Varying an antibody Fv against an Acidimicrobiia deaminase

A tyrosine on a helix of the target, a deaminase from Acidimicrobiia, marked the site faced by this antibody Fv. Hydrophobic residues and acidic side chains surrounded it, with a strand and loops nearby.

Target sequence: MAAPVGPYTPAVRAGPWLVCSGQVGITPGDTPVLAEGLDAQVRQAMANVAALLEGQGLGWRDVVKATVFLADIADYVAFNEVYVEALGDHRPARSVVAVAGLPLGALVEIEVWAYSGADTGG

Starting Fv: VH: QVQLQESGAGLVKPSETLSLTCGVAGGSIGIYVWSWIRQPPGKGLEWIGEISAKGRTYYNPSLKSRVTISVDTSKSQFSLKLSSVTAADTAVYYCARLDLKTEGYMAYAYWGQGTLVTVSS VL: DIQMTQSPSILSASVGDRVTITCRASQSISDGLAWYQQKPGKAPTLVIYDATNLQSGVPSRFSGTESGTEFTLTISSLQPDDFATYYCQQLFKHLKTFGQGTKLEIK

This is the structural model for those sequences.
Amino acid sequence: MAAPVGPYTPAVRAGPWLVCSGQVGITPGDTPVLAEGLDAQVRQAMANVAALLEGQGLGWRDVVKATVFLADIADYVAFNEVYVEALGDHRPARSVVAVAGLPLGALVEIEVWAYSGADTGG
Amino acid sequence: QVQLQESGAGLVKPSETLSLTCGVAGGSIGIYVWSWIRQPPGKGLEWIGEISAKGRTYYNPSLKSRVTISVDTSKSQFSLKLSSVTAADTAVYYCARLDLKTEGYMAYAYWGQGTLVTVSS
Amino acid sequence: DIQMTQSPSILSASVGDRVTITCRASQSISDGLAWYQQKPGKAPTLVIYDATNLQSGVPSRFSGTESGTEFTLTISSLQPDDFATYYCQQLFKHLKTFGQGTKLEIK
């Protein structure tokens, strides 16, 4: 799990729940850089979420709730294109909202809650 | 109840710029995505592009080099400019609101009445 | 670009008939599809959104289905008011392409 960049914990275990901090499309490394453009930022934000989940032995299929913050509501379709590609058939509960601004001037931020219980099957 | 109304010149000379305005009444412009869609006489619908109140735009790639969509939130209006027009740009032009929800609503439920623009010398 | 292919282009039918119009996407669009009705000289009106959901105020004789990349609009018992041109539209990608239309005519 990457070290936190501010006064927060990237992911917190609460019983069977994994509660994750919102992820923006910054690249990993010593000098994090915001990916250029919406498509790249969405891909990177989702990869950063995946990294938090993997650090706890989980994946996107364990996500129960996703909250998505967009800098502009017009990017809703562009966000969905990447999101659906990554999630396949999986459909967690989801909220998408537009906000006045995001950290670092990001175009997207993604926050998830995952459940680490036994396979509940369909 | 939101209502949309297109306005602008109905006749445009070839090589000039087509310019239309959509007035939005009965609702906020600031939380939606607004679109232009056209229909040549006797033909199907073609999506031109869209804009948010913050000015974020997306255009049909086939028209992108000639299209500018803009918004004036203080007047509750958004506009279309299409440069270098030819007879192929003769169409009924509609403005419409894209309804977006996290619950899967993605559709145009609100349309203007449409305005015919003829490109003719 | 996603191409939306409608069939048939023209459909002749009688009042009371069950009619089905098909729209096929050139690639997966999830359930990001809408159906519109358009009468001559009028703007399109929304019939079905999200592939299967009936728009408020639309008669229950209209229904939508989805199977893979194939989408249908069905009118279970055709009424005089239903003679119009019908368009599908995908809203999965930015370029929100329409099908070419199906004209539903009185036989």

Every structure described here, and every gain, loss or lack of change in binding, was computed rather than measured. Binder residues are labelled VH or VL and numbered sequentially along each chain, not by an antibody scheme.

In the starting model, VH L100 and VH M106 rested against that tyrosine, target Y76. CDR-H2 met target D72 and D75, while CDR-L3 lay farther along the helix. Each step was compared with the baseline, the best design up to that point.

Step 1 made the replacements VH R56→W/Y58→R. The arginine had lain against target D72, A74 and D75, forming a salt bridge with D75, and the tyrosine had touched target A74 and hydrogen-bonded to D75. The variant was predicted to grip the target far more loosely than the baseline and was dropped. No reliable pose emerged. Removing both partners of that aspartate probably cost more than a relocated arginine could repay, though the replacements were not tested separately.

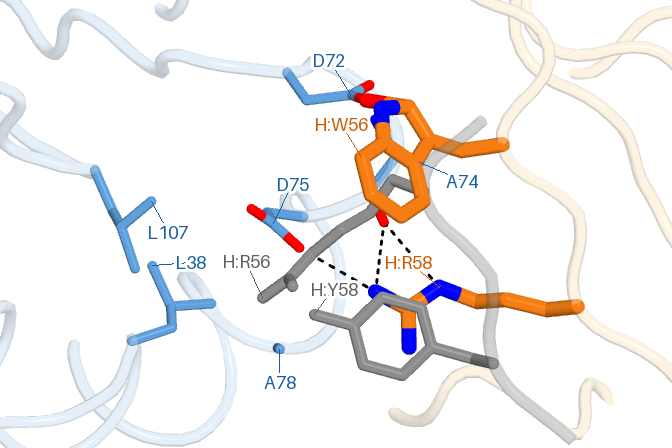
VH R56→W/Y58→R near target D72, A74, D75 and A78, with old side chains gray, new ones orange and target residues blue. Throughout, dashed lines are the polar contacts of just the one model drawn; the discussion ignores those that don't recur across predictions.

Step 2 tried VH E50→P/T102→S. The glutamate had only grazed target A74, and the threonine had no lasting target contact. The modelled interaction lost much of its strength, so the baseline stood. The binder could not be placed with confidence. Proline restricts the backbone and lacks an amide hydrogen, so it may have distorted the base of CDR-H2, although the serine could also have contributed.

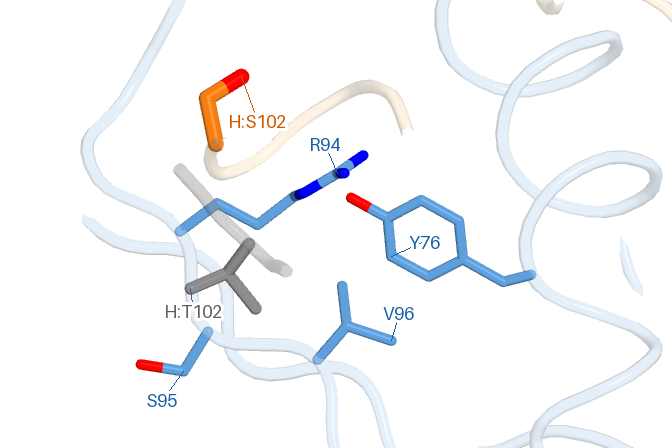
VH T102→S, laid onto the baseline pose, near target Y76, R94, S95 and V96.

Step 3 combined VH E103→Q/VL S30→D. The glutamate had made no steady contact, while the serine had brushed target R91. Predicted affinity improved, and both replacements were carried forward. VH Q103 hydrogen-bonded through its backbone to target Y76 and R94, and also bonded to the backbone of target V96. VL D30 touched target V84 and formed a salt bridge with target R91. Nearby, VL F92 gained contact with target E81, while VL H94 lost its backbone bond to that residue. A neutral amide beside the strand and an acid facing the arginine could each have helped.

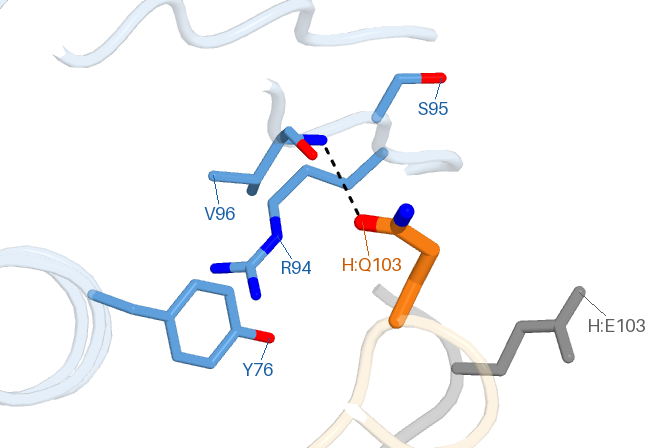
VH E103→Q beside target Y76, R94, S95 and V96.

Step 4 introduced VH I31→G/K101→I, where neither original residue had steadily touched the target. The binder was expected to hold on more tightly, and it became the baseline. VH G31 just reached target I73, and VH I101 made no lasting contact. The contacts did not explain the gain, which may have come from loop shape.

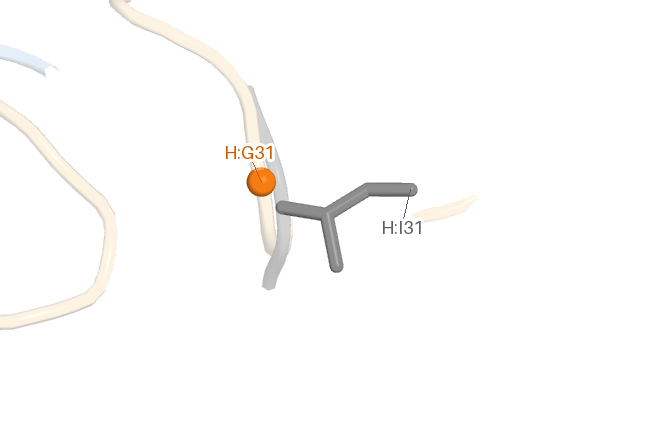
VH I31→G, with no target residue close enough to be drawn.

Step 5 tested VH V33→M/Y105→H. The valine had sat against target I73 and A74, and the tyrosine had skimmed target N80 and V84. The computed interaction weakened, and the pair was set aside. VH M33 kept the valine's partners, and both VH H105 and the VH G104 backbone hydrogen-bonded to target N80. VH M106 also reached target I73, and VL H94 reached target V77. These added contacts did not account for the loss; perhaps the longer, more flexible methionine fitted less comfortably.

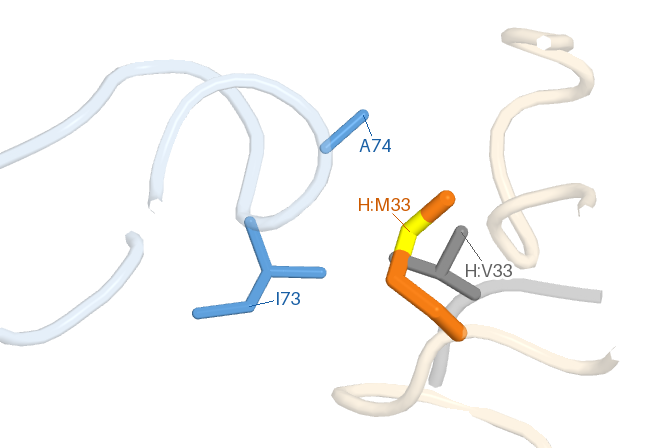
VH V33→M beside target I73 and A74.

Step 6 made the single replacement VH Y32→L, at a tyrosine that had lightly touched target I73. Predicted affinity was about the same, and the baseline kept its tyrosine. Leucine made similarly faint contact, suggesting that the aromatic ring contributed little here.

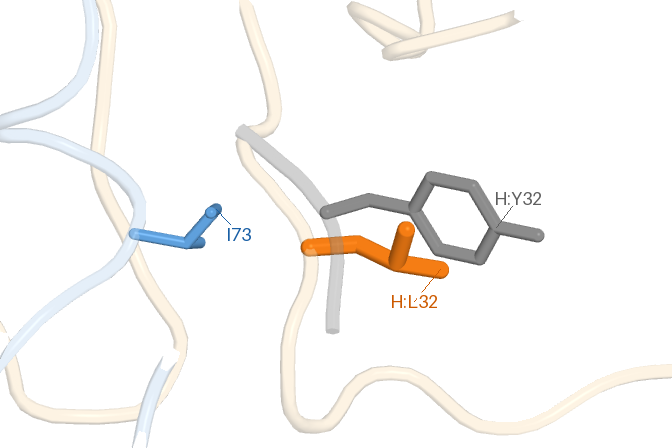
VH Y32→L beside target I73.

Step 7 examined VL L95→P, at a CDR-L3 leucine with no stable target contact. The variant was predicted to grip more tightly than the baseline and took its place. Proline made no steady contact either, but its neighbours VL H94 and VL K96 now pressed against target V77. Its rigid ring plausibly held the loop in a shape suited to the helix.

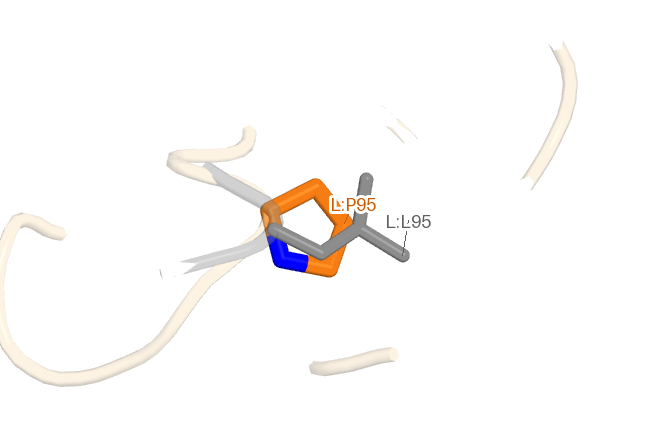
VL L95→P, with no target residue near enough to appear.

Step 8 applied VL D30→S/F92→L. The aspartate had formed a salt bridge with target R91, and the phenylalanine had covered target E81 and V84. The modelled interaction lost strength, and neither replacement was kept. VL S30 offered target R91 a hydrogen bond instead, and VL L92 retained the ring's partners. New packing by VH R56 and VH Y58 on target D75, and by VH Y105 on target N80, apparently did not offset the lost charge, the smaller side chain at VL 92, or both.

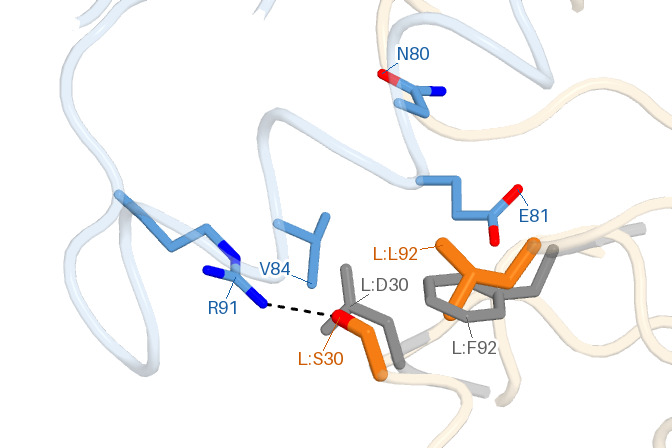
VL D30→S/F92→L near target N80, E81, V84 and R91.

Step 9 tried VH V33→F, changing the valine that lay against target I73 and A74. Predicted affinity was severely compromised, and valine stayed. No trustworthy pose was available to inspect. Together with the methionine variant, this suggested a space too tight for a large side chain.

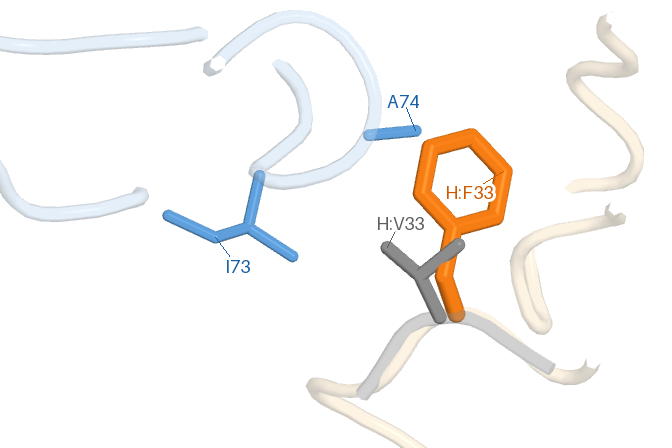
VH V33→F beside target I73 and A74.

Step 10 paired VH E50→D/VL K96→L. The glutamate had marginally touched target A74, and the lysine had leaned on target V77. The computed grip tightened, and both replacements entered the baseline. VH D50 had no steady contact and VL L96 merely grazed target V77. Elsewhere, however, the model gained packing of VH R56 on target D75 and backbone hydrogen bonds from VH Q103 to target R94 and from VH G104 to target N80, all seen in some earlier models. The shorter side chains may have let the surrounding loops settle better.

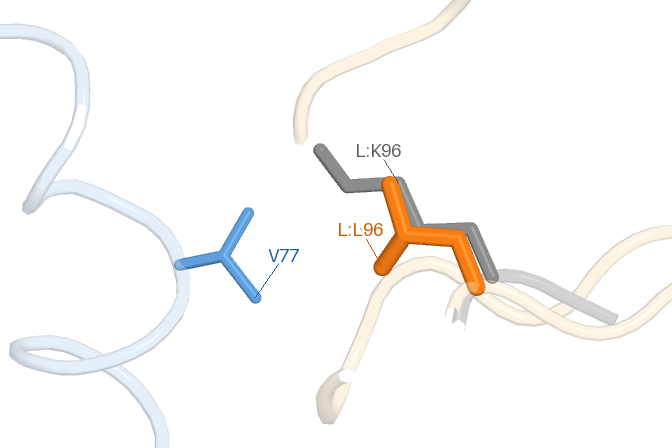
VL K96→L beside target V77.

Step 11 introduced VL D30→S/L96→I. The aspartate had touched target V84 and paired with the charge of target R91, while the leucine had brushed target V77. The interaction was predicted to weaken, leaving the baseline unchanged. VL S30 again made only a hydrogen bond to target R91, and VL I96 had no lasting contact. The lost salt bridge, shared with step 8, was a likely cause, although neither step isolated it.

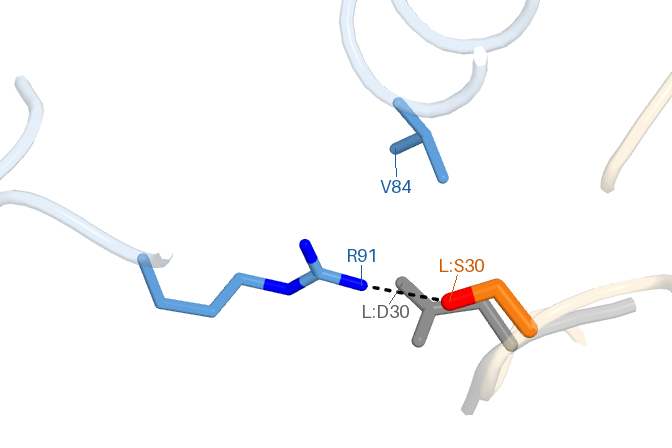
VL D30→S beside target V84 and R91.

Step 12 tested VH M106→L, at a methionine that had spanned target I73 and Y76. Computed affinity fell, and methionine was retained. Leucine touched target Y76 but not I73. The backbone bonds from VH Q103 to target R94 and from VH G104 to target N80 also disappeared, though VL L96 settled against target V77. Methionine's unbranched reach probably both filled this hydrophobic patch and helped position CDR-H3.

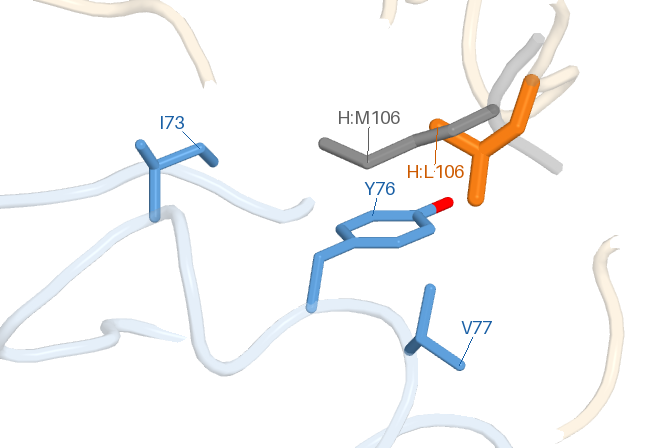
VH M106→L near target I73, Y76 and V77.

Step 13 made VH D99→E/G104→S. The aspartate had no steady target contact, whereas the glycine backbone had hydrogen-bonded to target Y76 and N80. The variant was expected to hold the target more loosely and was discarded. VH E99 still made no steady contact, VH S104 kept only the bond to target Y76, and VH M106 lost touch with target I73. The loop may have needed glycine's backbone freedom, though an indirect effect of the longer acid remained possible.

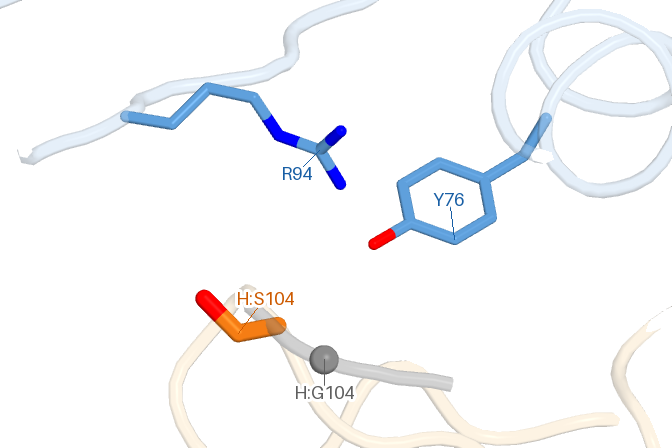
VH G104→S beside target Y76 and R94.

Step 14 combined VH G31→L/Y58→K. The glycine had skimmed target I73, and the tyrosine had lain against target D75 and A78 while hydrogen-bonding to D75. The modelled interaction lost strength, and the baseline stood. VH L31 made no stable contact, and VH K58 formed a salt bridge with target D75 but lacked the ring's packing. A new charge pair may have been a poor trade for that packing, or leucine may have disturbed CDR-H1.

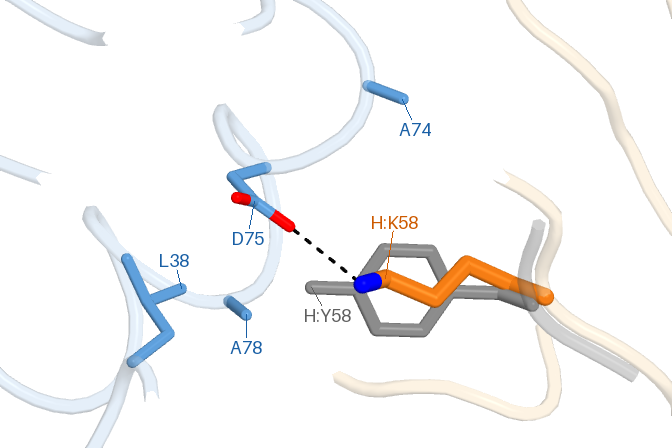
VH Y58→K near target L38, A74, D75 and A78.

The best design overall was the one from step 10, predicted to bind far more strongly than the start. It carried VH I31→G/E50→D/K101→I/E103→Q and VL S30→D/L95→P/K96→L.

Final Fv: VH: QVQLQESGAGLVKPSETLSLTCGVAGGSIGGYVWSWIRQPPGKGLEWIGDISAKGRTYYNPSLKSRVTISVDTSKSQFSLKLSSVTAADTAVYYCARLDLITQGYMAYAYWGQGTLVTVSS VL: DIQMTQSPSILSASVGDRVTITCRASQSIDDGLAWYQQKPGKAPTLVIYDATNLQSGVPSRFSGTESGTEFTLTISSLQPDDFATYYCQQLFKHPLTFGQGTKLEIK

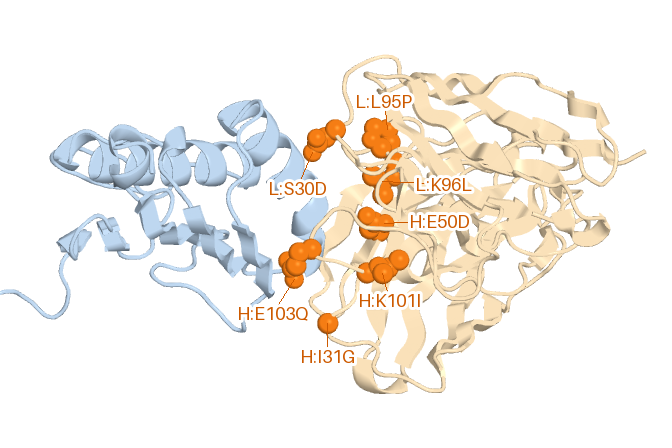
The whole final complex, with the target pale blue, the binder pale orange and side chains that differ from the start as orange spheres.

The predictions favored a binder that covered the helix's hydrophobic residues with closely fitting side chains: compact VH V33 on target I73 and A74, VH L100 on target Y76, and unbranched VH M106 across target I73 and Y76. Around these they favored complementary polar groups, with VH S52 at target D72, VH R56 and aromatic VH Y58 at target D75, VL K93 at target E81, and acidic VL D30 at target R91. VH K54 bonded to the backbone of target A71 and V99, while VL F92 covered target E81 and V84, and VL H94 met target V77. Several of these positions were never varied, so their roles rested on modelled contacts alone.

Loop shape appeared to matter too. The preferred design had neutral VH Q103 and flexible VH G104 making backbone hydrogen bonds, and proline at VL 95. The predictions argued against bulk at VH 33 and leucine at VH 106. Less certainly, because the evidence came from paired replacements, they also argued against proline at VH 50, a side chain at VH 104, removing the charge at VL 30, and disturbing the arginine and tyrosine that held target D75.